A leucine lodged between an aspartate and a glutamate marked the binding site on the target, a CdiI immunity protein domain-containing protein from Mycolicibacterium. It offered a hydrophobic foothold in an acidic stretch, which a 92-residue minibinder faced with its first two helices.

Target sequence: MSEDSVSYAIQQFFGGNFHQDWDLEAENWQSVIDNYAVGKGPSRLHALAQDIDDLRQMHGEDELKVLMPRRAHAAYNPRPITYKEWLGLVADRLRGHAAAIEGGAAH

Starting binder sequence: SKGEEEVVRFNGEVFIHMVRKSKGVEPERFARAAARQTQKLLGEEAAEEFEREISKYPEPSLEEIKKVLRKIVRKYLGDYPDLREKILKALQ

Structure prediction before any mutation:
Amino acid sequence: MSEDSVSYAIQQFFGGNFHQDWDLEAENWQSVIDNYAVGKGPSRLHALAQDIDDLRQMHGEDELKVLMPRRAHAAYNPRPITYKEWLGLVADRLRGHAAAIEGGAAH
Amino acid sequence: SKGEEEVVRFNGEVFIHMVRKSKGVEPERFARAAARQTQKLLGEEAAEEFEREISKYPEPSLEEIKKVLRKIVRKYLGDYPDLREKILKALQ
């Protein structure tokens, strides 16, 4: 039983934000992250970024190609970059939002 | 409060973005996005009412979905009348 390969936080984040109609709500994946971050506190953003880093460090690309659509419910395909690369960029962008909030500059 | 207002106004702009992108979109895709954005902007009660109203149409058109959205926005977005009017204009 490998139900525990993808955390609840990961499932909620990717399934809720990179759903099959995500492109009606955002121009690109960066905008999806920016929209998500509105109204979030920095500890939630840091915690999510850490969960994403743990996921991408724990799995190879061949595993992520299966896990991300099937277990995380992500409808976004990051081609031409890998899932591993894309997840790193997502975590970095979430941390960027957290740092901006911590620095007292809301954007 | 001030933080709440900023979130509402941002979510309103995302809602408007969705409406502006609806041209030529399959109605089923638009209905799903509309339900999600209604919940984000207006809360769970509004989203539940949207789903009940839209379920009256077996295959709603884009215009029927927009008609339901106008009804919901008028009912639930009373605290921000300038945003409400902007959204209603986009829904014409």

That leucine, target L24, lay against binder K21, V25, R29 and A33. The binder's second helix presented arginines to target D21, D23 and E25, while its first helix reached target E27, N35 and V38.

None of these binders was made or assayed; all structures and binding effects were predicted. Each mutant was compared with the reference, meaning the best design up to that point.

## Mutant 1: V7->I

Binder V7, in the first helix, rested against target V38. Lengthening it to isoleucine left predicted affinity about where it was. I7 touched target G39 as well as V38, but the extra methyl group apparently added little. The starting design remained the reference.

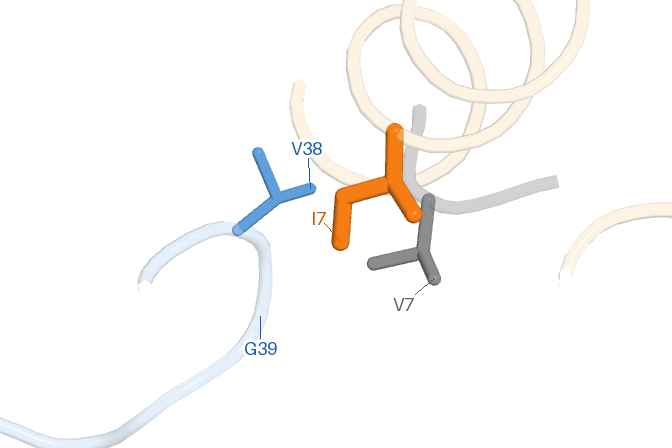
Binder V7->I beside target V38 and G39, with the old side chain in gray, the new one in orange and target residues in blue. Dashes in these pictures mark polar contacts in a single prediction; some don't hold up in repeat predictions, and the text doesn't count them.

## Mutant 2: R32->N

In the second helix, binder R32 lay along target Q20 and formed a salt bridge with D21. R32->N seemed to diminish modelled affinity greatly and was not kept. The mutant could not be placed on the target with confidence, so its contacts were unknown. A short, neutral amide would presumably be unable to replace the ion pair.

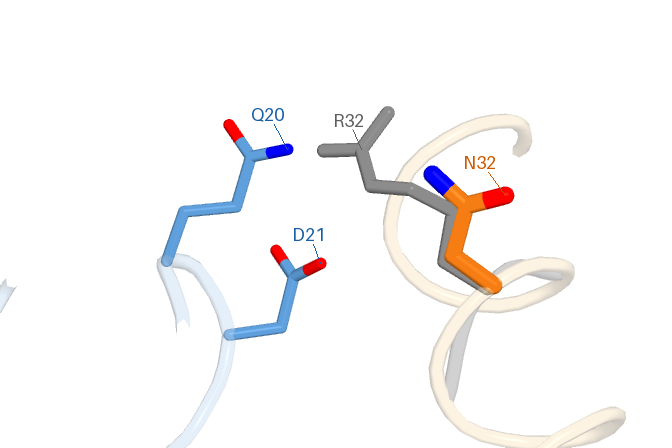
Binder R32->N near target Q20 and D21, with the mutant superimposed on the earlier design's pose.

## Mutant 3: F10->H

Binder F10, in the first helix, leaned on target N35 and V38. With histidine in its place, the binder was predicted to bind much more strongly. H10 preserved both contacts and added a hydrogen bond to N35. The imidazole probably suited this mixed surface because it offered both a flat ring to the valine and a polar nitrogen to the amide. This mutant became the reference.

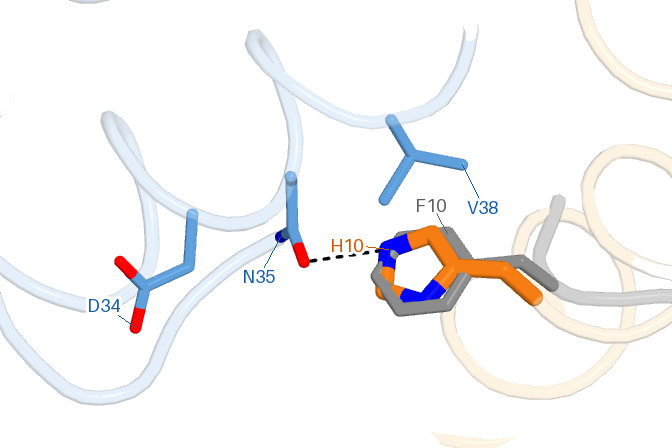
Binder F10->H with target D34, N35 and V38.

## Mutant 4: R32->K

Lysine replaced binder R32, conserving the positive charge that had faced target Q20 and D21. The computed result was far poorer binding, and arginine stayed. K32 only grazed the two residues, and the salt bridge was gone. Charge alone was evidently insufficient, perhaps because lysine is shorter and lacks the flat guanidinium group that pairs so well with a carboxylate.

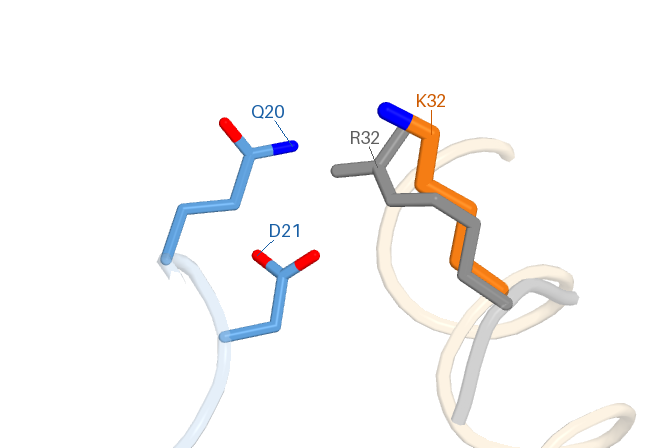
Binder R32->K with target Q20 and D21.

## Mutant 5: L62->Q

Binder L62 sat in the fourth helix and had no lasting contact with the target. Its mutation to glutamine improved predicted affinity. Q62 made no lasting contact either, so the interface did not explain the gain, although an effect on the binder's own fold or surface was conceivable. Q62 joined H10 in the reference.

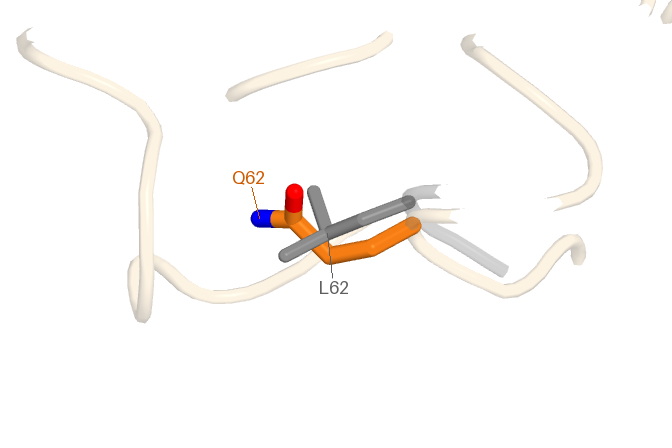
Binder L62->Q, with no target residue near enough to be drawn.

## Mutant 6: K2->S

At the beginning of the first helix, binder K2 did not engage the target in any sustained way. K2->S appeared to leave computed affinity intact. The serine likewise found no partner, which may explain why losing the charge mattered so little. The reference was unchanged.

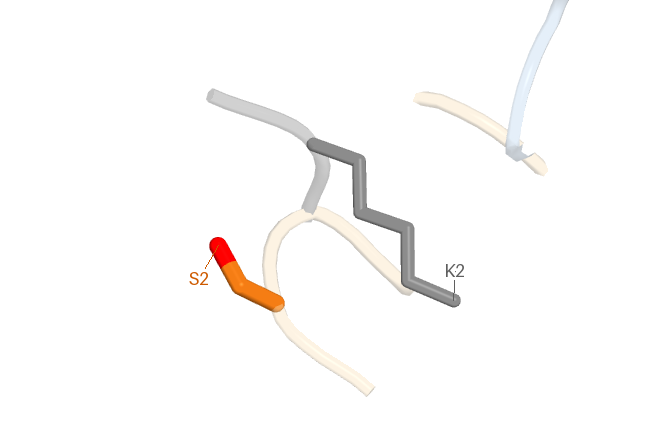
Binder K2->S, with the old binder superimposed on the new pose and no target residue close enough to show.

## Mutant 7: R36->Q

Binder R36, in the second helix, hydrogen-bonded to the backbone of target G16, lay against and hydrogen-bonded to H19, and formed a salt bridge with E25. Given a glutamine here, the binder was expected to bind far less strongly. Of those interactions, Q36 retained only the packing against H19. Binder V7 regained a contact with target V38 that had lapsed in the reference, but this seemingly could not offset the loss of a whole polar network. R36 was retained.

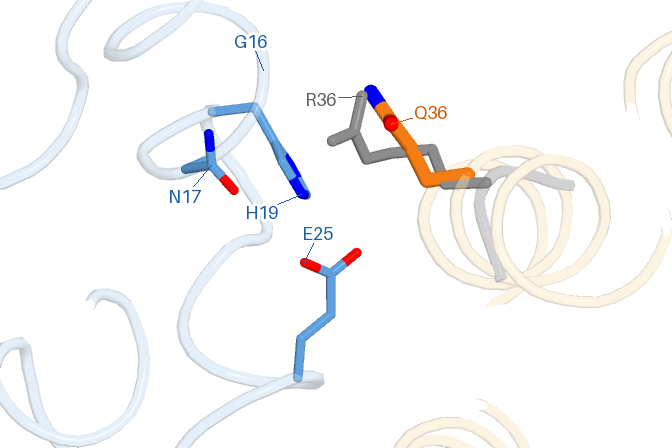
Binder R36->Q among target G16, N17, H19 and E25.

## Mutant 8: R32->E

Glutamate reversed the charge of binder R32, the partner of target Q20 and D21. The prediction came down to much poorer binding, and the mutation was dropped. No reliable pose emerged from which to read contacts. A likely cause was the loss of the salt bridge, possibly compounded by repulsion between E32 and target D21.

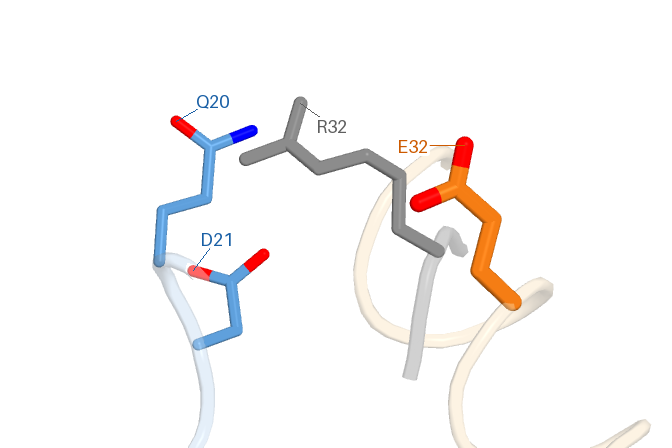
Binder R32->E with target Q20 and D21.

## Mutant 9: K21->M

In the reference, binder K21 of the first helix touched target L24 and paired with E27. Exchanging it for methionine left predicted affinity essentially as it was. M21 kept the leucine contact without the salt bridge, suggesting that the hydrocarbon part of lysine did the useful work, or that methionine's packing made up for the charge. The mutation was not carried forward.

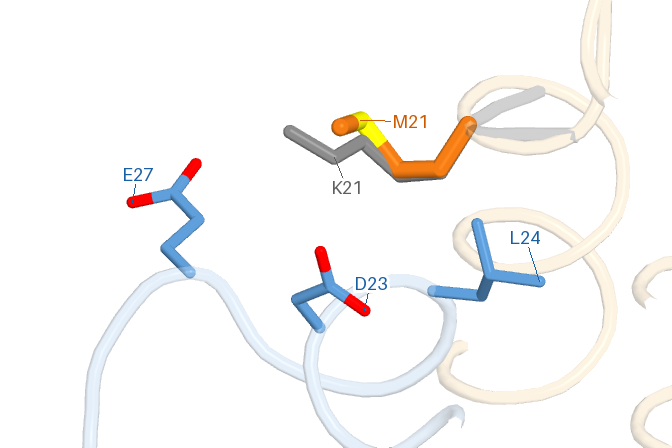
Binder K21->M with target D23, L24 and E27.

## Mutant 10: R32->N

Asparagine again replaced binder R32 opposite target Q20 and D21, this time in a binder carrying H10 and Q62. The mutation seemed to reduce modelled affinity and was set aside. N32 merely brushed D21, while binder V7 recovered its contact with target V38. The penalty was milder than in the starting design, but the side chain still appeared unable to stand in for arginine.

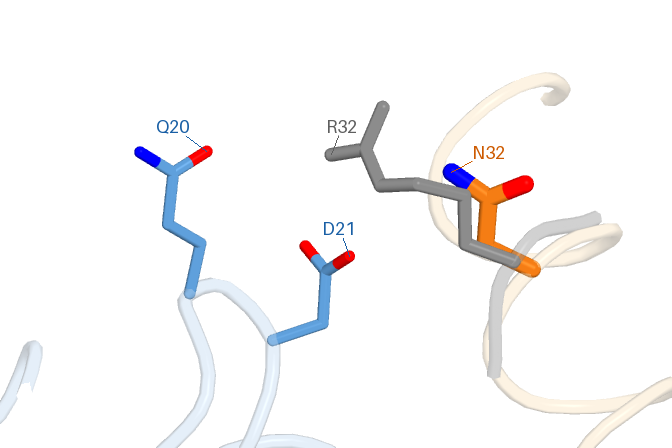
Binder R32->N alongside target Q20 and D21.

## Mutant 11: R29->K

Binder R29, in the second helix, formed salt bridges with target D21 and D23 and pressed against D21 and L24. With lysine substituted, the binder was predicted to hold the target much more weakly. Yet K29 kept all these interactions and added a hydrogen bond to the backbone of target Q20, while binder V7 and V14 gained contacts with target V38 and E25, respectively. The contacts therefore did not account for the loss. Arginine may have spanned the aspartates with better geometry, and it remained in the reference.

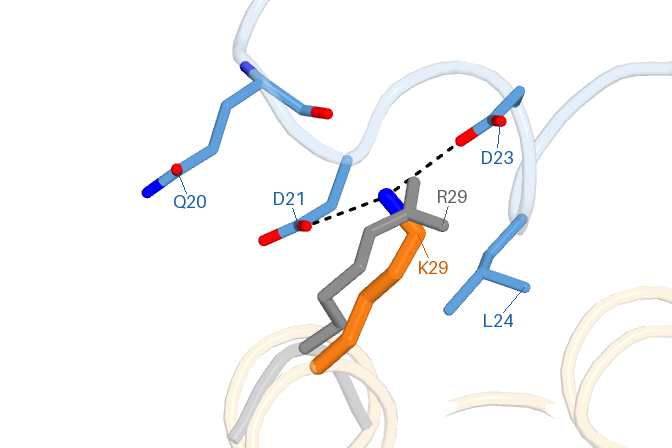
Binder R29->K among target Q20, D21, D23 and L24.

## Mutant 12: K2->Q

Binder K2, which had no regular partner on the target, was changed to glutamine. On balance, computed binding was unaffected. Q2 also stayed out of the interface, and the reference kept its lysine. The contact between binder V7 and target V38 reappeared here too, suggesting that it came and went with little consequence.

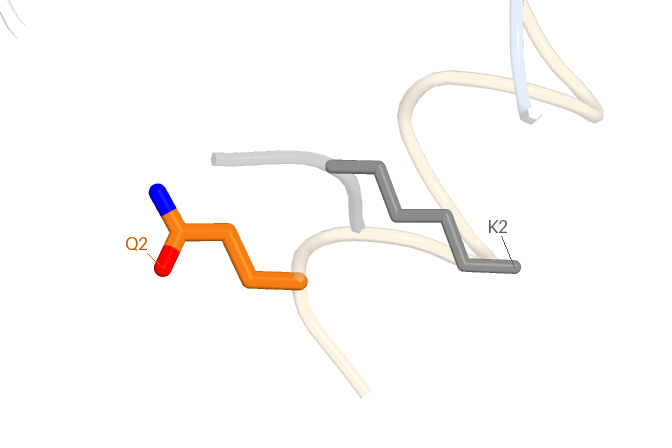
Binder K2->Q, with the old binder overlaid on the new pose and no target residue within drawing range.

## Mutant 13: H17->F

Binder H17, in the first helix, lay against target E25 and E27. Phenylalanine at this position raised predicted affinity. F17 held both contacts and extended them to target L24 and A26. The larger, nonpolar ring probably gave better cover to the leucine, the alanine and the hydrocarbon stems of the glutamates. F17 entered the reference alongside H10 and Q62.

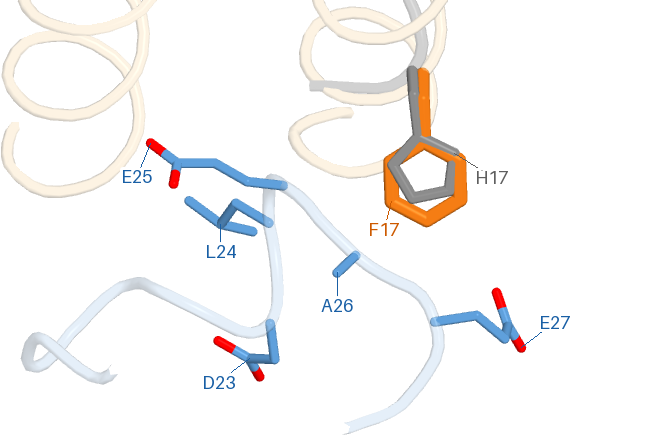
Binder H17->F with target D23, L24, E25, A26 and E27.

## Mutant 14: Q37->G

From the second helix, binder Q37 touched target E25 and hydrogen-bonded to it. Q37->G seemed to leave modelled affinity much the same. Glycine had no persistent contact with the target, so the lost bond was apparently worth little, perhaps because binder R36 already paired with E25. The reference retained Q37.

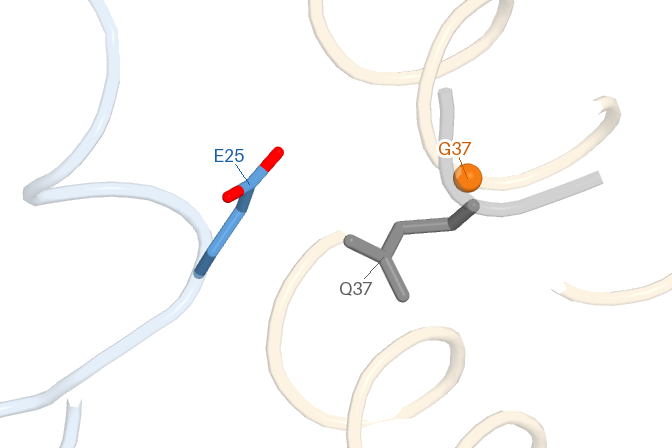
Binder Q37->G beside target E25.

## Mutant 15: R32->P

Proline was placed in the second helix at binder R32, whose side chain had met target Q20 and D21. So mutated, the binder was expected to bind far more weakly, and the reference stood. P32 made no sustained contact, and binder H10 lost its packing against target N35. Besides removing the salt bridge, proline, which cannot donate a backbone hydrogen bond, may have distorted the helix and shifted the binder's seating.

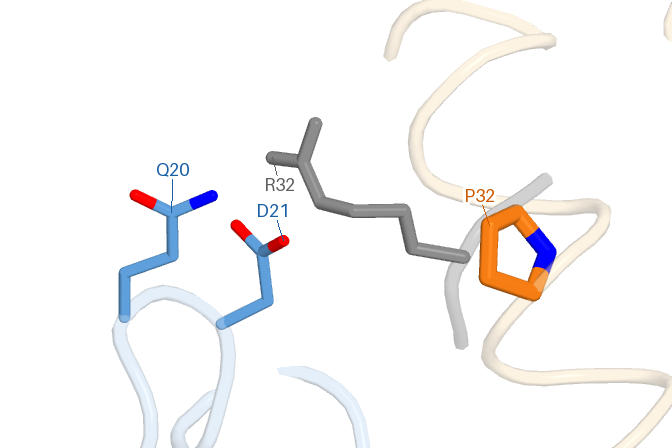
Binder R32->P with target Q20 and D21.

## Mutant 16: V14->I

Binder V14, in the first helix, made only glancing contact with target E25 and N35. The net prediction for V14->I was little change in binding. I14 settled against N35, but added hydrocarbon next to a polar amide presumably brought scant benefit. The mutation was not adopted.

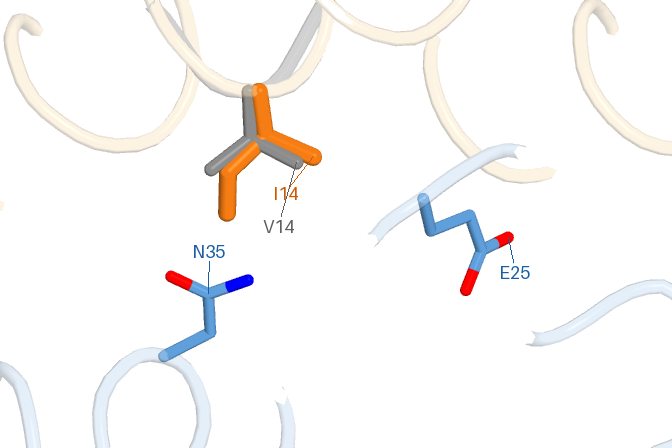
Binder V14->I with target E25 and N35.

## Mutant 17: R32->Q

Glutamine took the place of binder R32, which had rested on target Q20 and paired with D21. This weakened predicted affinity, and arginine was kept. Q32 only skimmed D21. Like the other replacements here, it probably lacked the combination of reach, charge and hydrogen-bonding geometry that the aspartate called for.

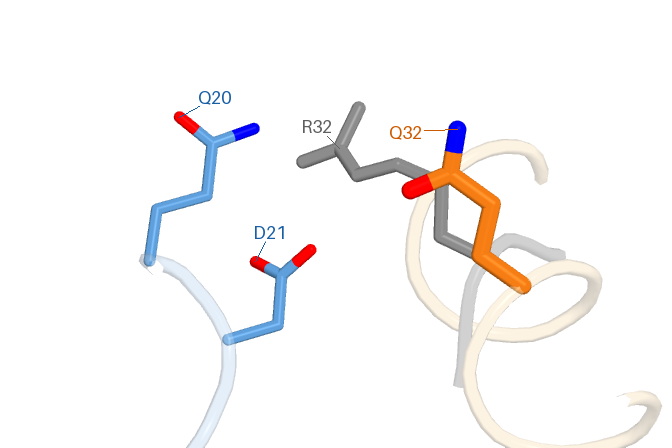
Binder R32->Q with target Q20 and D21.

## The final design

The best design was mutant 13, which combined F10->H, L62->Q and H17->F. It was predicted to bind far better than the starting binder, and its interface was modelled with confidence.

Final binder sequence: SKGEEEVVRHNGEVFIFMVRKSKGVEPERFARAAARQTQKLLGEEAAEEFEREISKYPEPSQEEIKKVLRKIVRKYLGDYPDLREKILKALQ

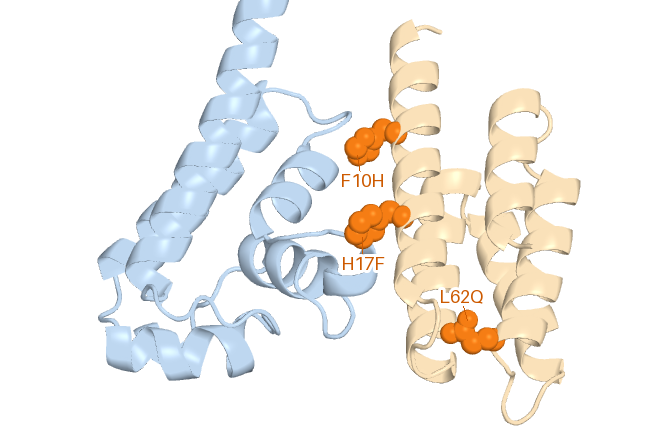
The whole final complex, with the target in pale blue, the binder in pale orange and the mutated side chains H10, F17 and Q62 as orange spheres.

## What the target asked of a binder

The predictions favored arginine at binder positions 29, 32 and 36, along one face of the second helix. R29 paired with target D21 and D23, R32 with D21, and R36 with E25 while also hydrogen-bonding to H19.

On the first helix they favored rings matched to their surroundings. Histidine at position 10 could hydrogen-bond to target N35 while touching V38, whereas phenylalanine at position 17 covered target L24 through E27, joining binder K21, V25 and A33 around the leucine. Opposite exchanges between the same two amino acids were thus both preferred, each at its own site. Glutamine was also favored over leucine at binder position 62, for no reason visible at the interface.

Binder positions 2, 7, 14, 21 and 37 tolerated the mutations tried, even when a salt bridge or hydrogen bond was lost. The changes to avoid, by these predictions, were those at the three arginines: a neutral amide at 32 or 36, an acid or proline at 32, and even lysine at 29 or 32.